A lone histidine, flanked by an isoleucine and a phenylalanine, sits amid the many charged side chains of a helical site on a WXG100 family type VII secretion target from Clostridia. The binder considered here is an antibody Fv, numbered sequentially along each chain. All structures and outcomes are computed rather than measured, each effect coming from a comparison of predicted interfaces.

Target sequence: MSKILKVNFDAFEYTISKYQESIDLFEETLNKLNKSIDILKTSGWDSDASEEFFNTFDNKWKYNMELHIKILNHFKECIKSSQEDYKKLDELIQTTLKSLQL

Starting Fv: VH: QVQLVQSGAEVKKPGSSVKVSCKASGGDFIKDELSWVRQAPGQGLEYLGYILPVFSGKNYNEKFKGRVTITADKSTSTAYMELSSLRSEDTAVYYCARDGNEDSSVRLGLDVWGQGTMVTVSS VL: DVVMTQSPLSLPVTLGQPASISCRSSQSLVNKLGNTDLNWFQQRPGQSPRRLIYKASNRDSGVPDRFSGSGSGTDFTLKISRVEAEDVGVYYCMQNLEHPYTFGQGTKLEIK

Co-folded model of the target and the binder:
């Protein structure tokens, strides 16, 4: 934690970890449902209802879940990048203060 | 299926900039995460960064931060990579690639690649 | 950054014989749910890379079944059960556990 910048680096680490946990859970859920739906697709259920169900799953639910996972991962990467920028700034400040004997 | 078609080869002088385009078709440009990777002659592959067009969200490899700019034009389904302050060591083939897979989750790696754009930096 | 190390860097193989390429990462590529974030690519002379394997062992659509991937943690292997003339090229492993994605140095496969 930087005393001068007042940046809580532990909070960054905690948030990154929570984003990753959420991403992992969504990927697991998506994988499990995909497998379950694949089993159902091979069950012999072939009707107007089954076609609508599979279309809704593939083109609405699955599509949206995949997009949300990408967005969460992007936010995680942005938080990581910001943490790195603040670490570099903190190092620069400490080096400058030492050169001024403060 | 998804196809990525890149702009043609470029010859540039040191200190200048280059902008390479990558036009996507057959997929969902808004949703697809597009990455840029380069390969110097006779060398391995090096990751530059990505863009997620739905938010114009982007992130760069720290090595290139400050010199690389990745953008997207949703109306033409085209992504762009611009590299500034070119040096001879930036001579490489520049690829765009999609991060995805036909059947499941979205972070499975770079499944579709463009044909590559040769950028030569010489005096 | 995660460092990816391949061996061998050059792999001459007799046509019809098996080939094996090793890849090692500087940290585990297994996420908390047991998925392994490793890709294998083939780059034929003059062409763009082509993904062969994702999640360490899953073959992409259209990739011949003579290609197989294995491994977990930090050690991974790409195997070609019977090398064909069309397999000539450079093979790369790549981690996609975290950004920036990083690649091994490449393994050049040649027919003796």
């Amino acid at each position: 934690m930087s005393k001068i910048l007042k940046v809580n680096f532990d909070a960054f680490e905690y948030t990154i970890s929570k984003y990753q946990e959420s991403i992992d859970l969504f990927e697991e859920t998506l994988n499990k449902l995909n497998k379950s739906i694949d089993i159902l697709k091979t069950s012999g259920w072939d009707s107007d209802a089954s076609e609508e169900f599979f279309n809704t799953f593939d083109n609405k639910w699955k599509y949206n879940m995949e997009l949300h996972i990408k967005i969460l991962n992007h936010f995680k990467e942005c938080i990581k990048s910001s943490q790195e920028d603040y670490k570099k700034l903190d190092e620069l400040i400490q080096t400058t203060l030492k050169s001024l004997q403060l | 299926q998804v196809q990525l078609v890149q702009s043609g080869a470029e010859v540039k002088k040191p200190g200048s900039s280059v902008k390479v385009s990558c036009k996507a078709s057959g997929g969902d440009f808004i949703k697809d995460e597009l990455s840029w990777v380069r390969q110097a002659p006779g060398q391995g592959l090096e990751y530059l960064g990505y863009i997620l067009p739905v938010f114009s969200g982007k992130n760069y490899n720290e090595k290139f931060k400050g010199r690389v700019t990745i953008t997207a034009d949703k109306s033409t389904s085209t992504a762009y990579m611009e590299l500034s302050s070119l040096r001879s060591e930036d001579t490489a083939v520049y690829y765009c690639a999609r991060d995805g897979n036909e059947d499941s989750s979205v972070r499975l790696g770079l499944d579709v690649w463009g044909q590559g754009t040769m950028v030569t930096v010489s005096s | 950054d995660v460092v990816m190390t391949q061996s061998p860097l050059s792999l001459p193989v007799t046509l019809g014989q098996p080939a094996s390429i090793s890849c090692r990462s500087s940290q585990s590529l297994v996420n908390k749910l047991g998925n392994t974030d490793l890709n294998w690519f083939q780059q034929r002379p003059g062409q763009s890379p082509r993904r062969l394997i994702y999640k360490a062992s899953n073959r992409d659509s259209g990739v011949p079944d003579r290609f197989s991937g294995s491994g977990s943690g930090t050690d991974f292997t790409l195997k070609i059960s019977r090398v064909e003339a069309e397999d000539v090229g450079v093979y790369y492993c790549m981690q996609n556990l975290e950004h920036p994605y990083t690649f091994g140095q490449g393994t050049k496969l040649e027919i003796k």

In the starting model, heavy Tyr50 hydrogen-bonds to that histidine, target His74, while heavy Leu52, Val54 and Phe55 cover target Leu67, Lys70 and Ile71. Heavy CDR-H3 lies across target Glu66 and Ile69, and light CDR-L1 faces target Asp24 and Glu28. Each variant is compared with the parent sequence, the best design up to that point.

Heavy Val106Ser is predicted to weaken binding. The valine, in CDR-H3, rests against target Glu66, Ile69 and Lys70, whereas the serine variant cannot be placed with confidence. A small hydroxyl side chain is probably a poor cover for the isoleucine and the aliphatic stems of its charged neighbours.

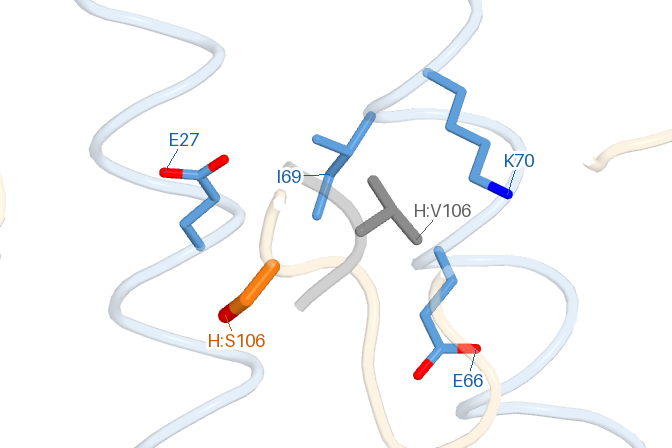
Heavy Val106Ser, overlaid on the parent's pose near target Glu27, Glu66, Ile69 and Lys70, with the old side chain gray, the new one orange and target residues blue. Dashes in these pictures mark polar contacts in a single prediction; the text counts only contacts that most of the models share.

Heavy Lys31Tyr + heavy Arg107Tyr is predicted to be neutral, and the parent sequence stays. Heavy position 31 gives up a salt bridge to target Glu66 and gains packing against Leu67. Heavy position 107 loses its bridge to target Glu27 but gains contact with Lys70 and a hydrogen bond to Asn73. The new contacts may compensate for the lost ion pairs.

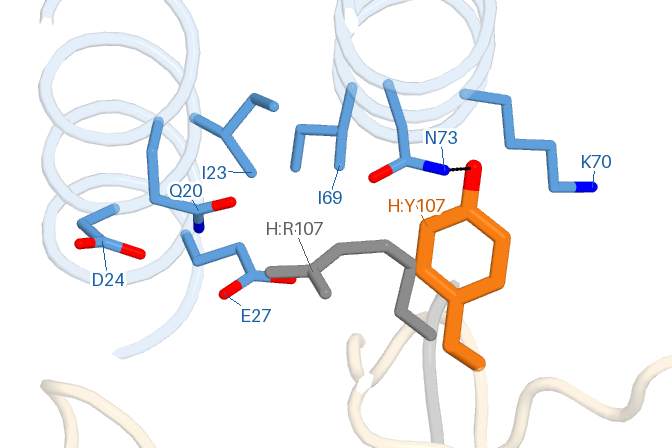
Heavy Arg107Tyr, with target residues including Glu27, Lys70 and Asn73.

With heavy Lys58Asn + light His99Lys, the modelled interface improves, and both substitutions enter the parent sequence. Either residue at heavy 58 only grazes target His74. Light Lys99, in CDR-L3, still lies against target Glu77 but lacks the histidine's hydrogen bond. A positive charge may suit this acidic neighbour, though no salt bridge appears and neither substitution can be credited alone.

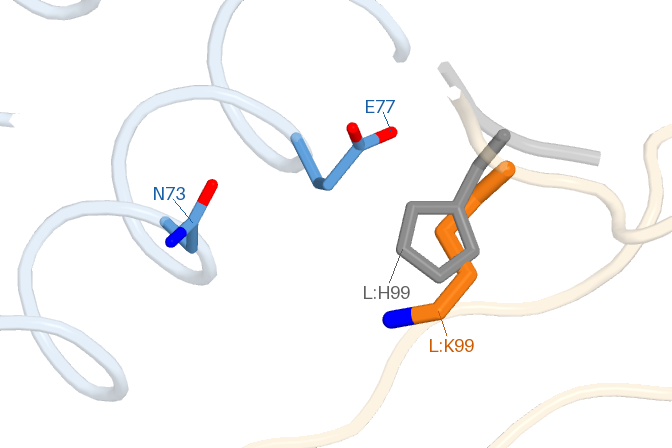
Light His99Lys beside target Asn73 and Glu77.

Heavy Leu52Ile + heavy Asn101His ranks level with the parent sequence and is set aside. The leucine's packing on target Lys70 and Ile71 gives way to glancing contact with Lys70 and His74, while heavy 101 remains peripheral. The exact shape of the hydrophobic residue at heavy 52 seems to allow some latitude.

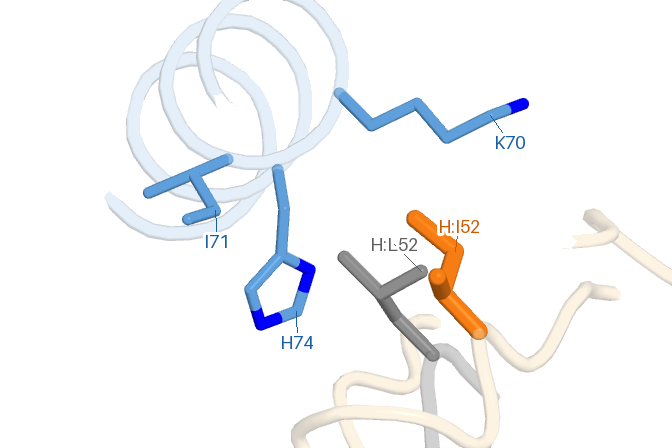
Heavy Leu52Ile near target Lys70, Ile71 and His74.

The light Asp37Tyr variant is predicted to bind more tightly and becomes the parent sequence. The aspartate in CDR-L1 has no consistent partner, but tyrosine reaches target Glu27, packing against it and forming a hydrogen bond. Removing a negative charge near this acidic patch may also help. Elsewhere, heavy Arg107 gains a salt bridge to target Asp24, and heavy Ser105 gains hydrogen bonds to target Glu66 and Lys70.

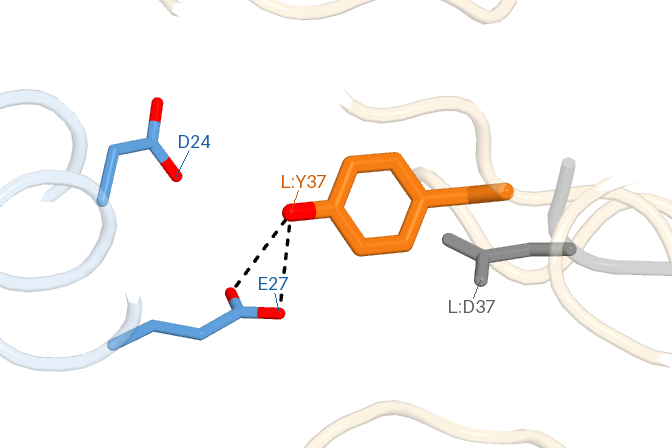
Light Asp37Tyr with target Asp24 and Glu27.

Heavy Phe55Ile + heavy Arg107Lys leaves the ranking essentially unchanged and is not kept. Isoleucine preserves contact with target Ile71 and His74 but does not reach Phe75. Lysine loses the arginine's salt bridges to target Asp24 and Glu27. These losses are either inexpensive or offset in a way the contacts do not reveal.

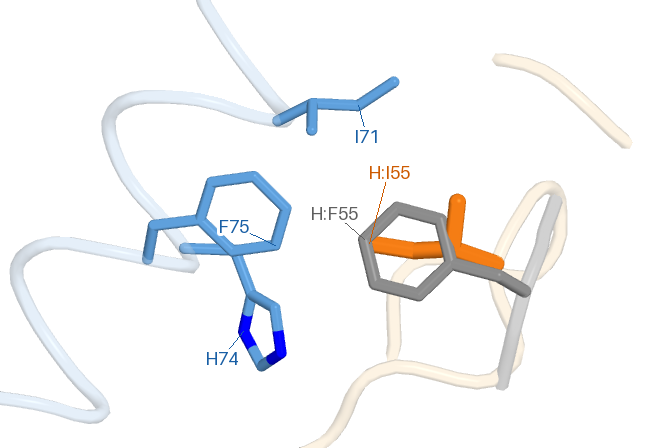
Heavy Phe55Ile beside target Ile71, His74 and Phe75.

For heavy Asn58Ala + light Asn31Ser, the predicted effect is neutral, so the parent sequence stands. Heavy 58 remains at the fringe of target His74, and the shorter light Ser31 only brushes target Asp24. Heavy Ser105 loses its hydrogen bonds to target Glu66 and Lys70 without evident cost.

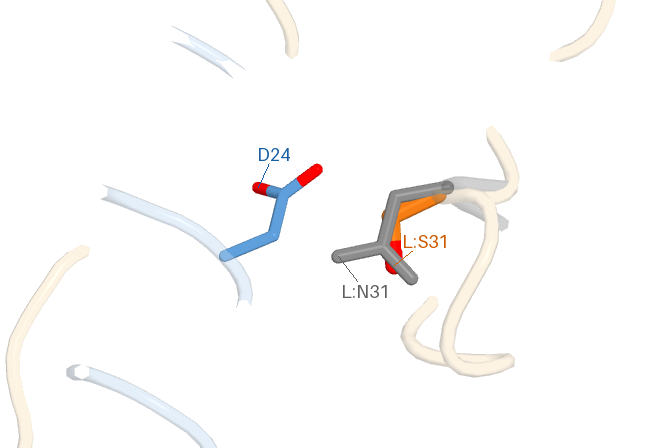
Light Asn31Ser next to target Asp24.

Heavy Tyr50Arg + heavy Ser105Ala is predicted to be strongly deleterious. Arginine keeps both packing and a hydrogen bond with target His74 and even adds a salt bridge to Glu77, while alanine forfeits the serine's bonds to target Glu66 and Lys70. Since those bonds also vanish in neutral variants, suspicion falls on the loss of the aromatic ring, but the contacts do not explain so large a drop.

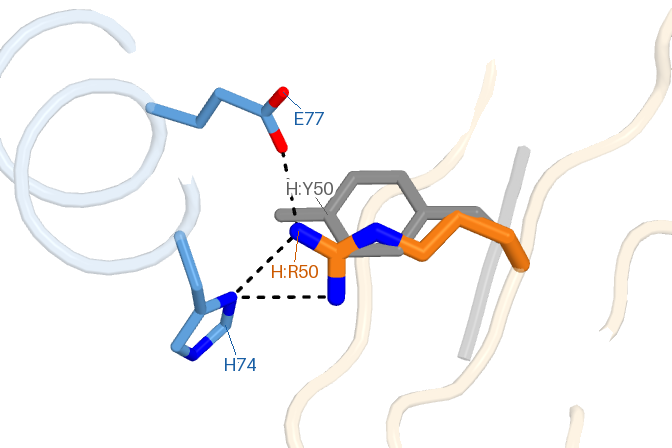
Heavy Tyr50Arg with target His74 and Glu77.

Heavy Leu52Glu + light Lys55His ranks far lower, and the model finds no reliable arrangement for the complex. In the parent sequence, the leucine lies on target Lys70 and Ile71, and the lysine pairs with target Glu27. Burying a carboxylate against isoleucine and removing a positive charge from the acidic patch could each be costly.

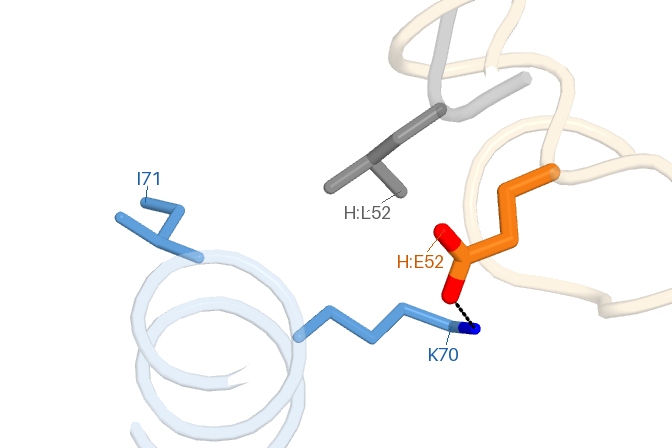
Heavy Leu52Glu with target Lys70 and Ile71.

With heavy Lys31Val + heavy Val106Phe, the modelled interface deteriorates. Heavy Val31 cannot form the salt bridge to target Glu66, a loss tolerated in the earlier tyrosine pair. Heavy Phe106 extends to target Leu30, but its loop neighbours Asp103 and Ser105 lose hydrogen bonds to target Lys62 and Glu66. The bulky ring may displace CDR-H3, although its effect is not isolated.

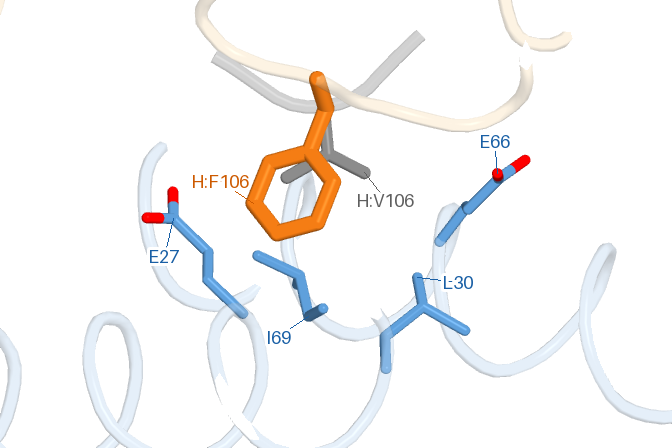
Heavy Val106Phe among target Glu27, Leu30, Glu66 and Ile69.

The variant heavy Ser104Ala + heavy Arg107Gly is predicted to bind more weakly. Alanine exchanges a hydrogen bond to target Glu66 for packing on Asn34 and Lys62. Glycine removes the arginine's contacts with target Ile23, Asp24 and Glu27. Because variants with tyrosine or lysine at heavy 107 are neutral, lost bulk or added loop flexibility may matter more than the salt bridges.

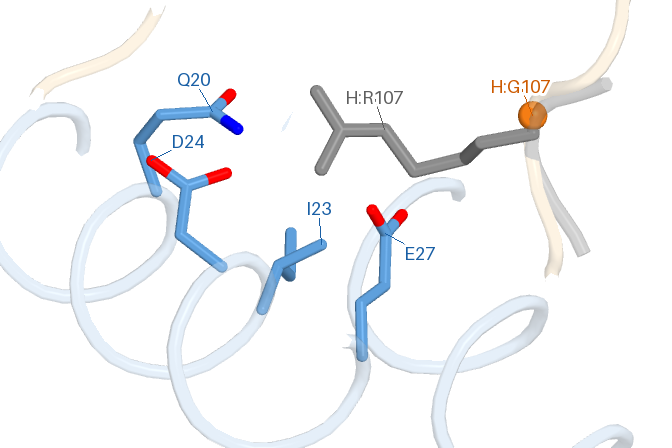
Heavy Arg107Gly facing target Gln20, Ile23, Asp24 and Glu27.

Heavy Phe55Ile + heavy Asn58Lys is predicted to strengthen binding, and both substitutions are carried forward. Isoleucine again contacts target Ile71 and His74 without reaching Phe75, and the restored lysine hardly meets His74. The contacts offer no clear cause for the gain. One possibility is that isoleucine fits better and that heavy Arg107Lys masks this in the earlier pair.

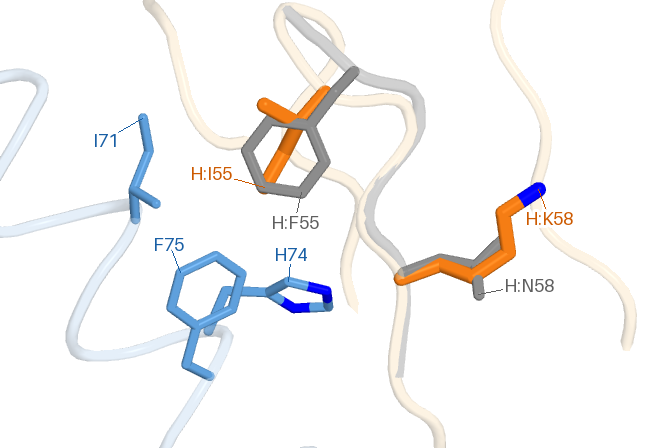
Heavy Phe55Ile + heavy Asn58Lys near target Ile71, His74 and Phe75.

Light Asn31His ranks lower than this new parent sequence. Histidine retains the packing on target Asp24 and adds a hydrogen bond to it. However, light Asn35 loses its bond to target Glu28, light Tyr37 its packing on target Glu27, and heavy Arg107 its packing on target Ile23. The larger side chain seems to gain one contact by unsettling its neighbours.

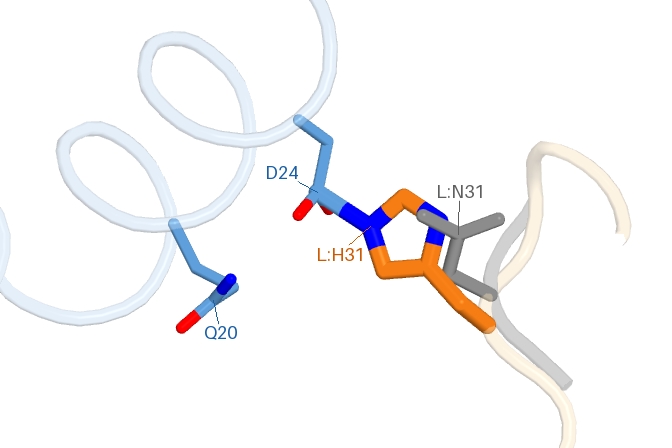
Light Asn31His beside target Gln20 and Asp24.

Light Tyr37Asn is predicted to be deleterious. The hydrogen bond and packing with target Glu27 both disappear, as does the salt bridge from light Lys55 to the same glutamate. As uncharged asparagine also falls short, the advantage of tyrosine over aspartate probably involves its reach and ring as well as any relief of repulsion.

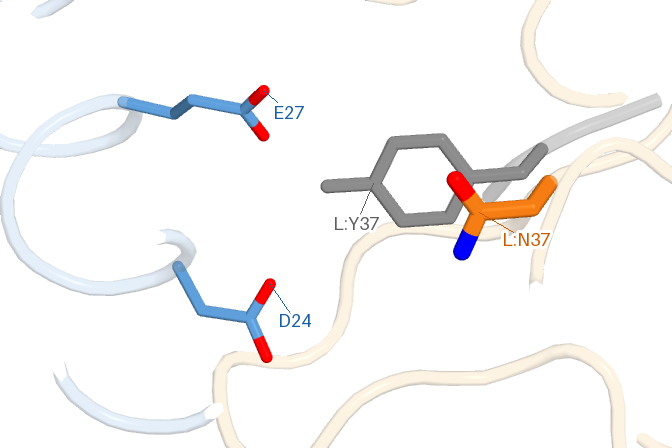
Light Tyr37Asn with target Asp24 and Glu27.

On substituting heavy Tyr50Leu, the modelled interface deteriorates. Leucine keeps neither the hydrogen bond nor the packing with target His74, and heavy Asn59 loses its bond to the backbone of target Glu77, as it does in the variant with heavy Arg50. Tyrosine may therefore both engage the histidine and help position the adjoining loop.

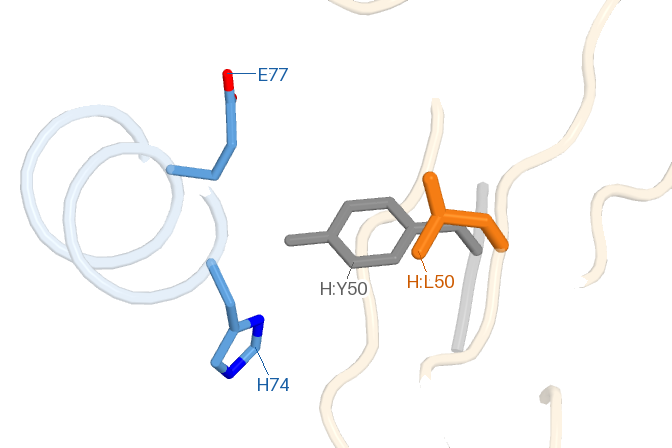
Heavy Tyr50Leu near target His74 and Glu77.

The best design of the series carries heavy Phe55Ile + light Asp37Tyr + light His99Lys, with heavy 58 back at its starting lysine. It ranks far higher than the starting Fv, and its interface is predicted with confidence.

Final Fv: VH: QVQLVQSGAEVKKPGSSVKVSCKASGGDFIKDELSWVRQAPGQGLEYLGYILPVISGKNYNEKFKGRVTITADKSTSTAYMELSSLRSEDTAVYYCARDGNEDSSVRLGLDVWGQGTMVTVSS VL: DVVMTQSPLSLPVTLGQPASISCRSSQSLVNKLGNTYLNWFQQRPGQSPRRLIYKASNRDSGVPDRFSGSGSGTDFTLKISRVEAEDVGVYYCMQNLEKPYTFGQGTKLEIK

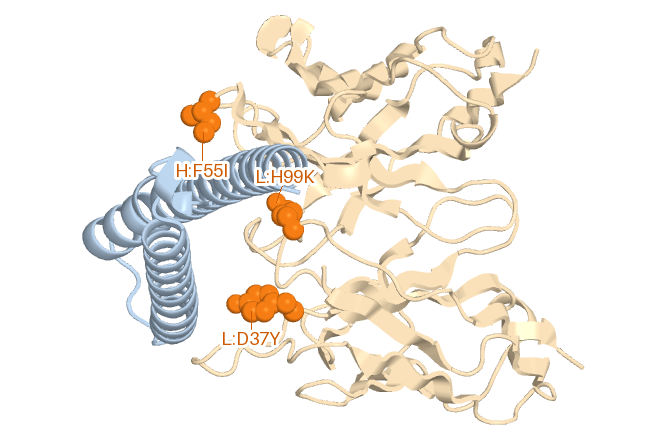
The whole final complex, with the target pale blue, the binder pale orange and the side chains that differ from the start as orange spheres.

Against this target, the predictions favor two tyrosines that each combine packing with a hydrogen bond: heavy 50 on target His74 and light 37 on target Glu27. They favor medium-sized aliphatic residues at heavy 52, 55 and 106, over the stretch from target Glu66 to His74. Around target Asp24 and Glu27, the preferred design places heavy Arg107, light Lys55 and a compact light Asn31, and it sets light Lys99 against target Glu77, although the evidence for each positive charge comes only from paired substitutions. Heavy 58 makes little contact with any side chain tried.

The predictions argue against shortening either tyrosine, putting serine at heavy 106 or enlarging light 31 to histidine. Less directly, paired variants warn against arginine at heavy 50, glutamate at heavy 52, phenylalanine at heavy 106 and glycine at heavy 107. An added hydrogen bond or salt bridge is no assurance of a better modelled interface when the surrounding contacts give way.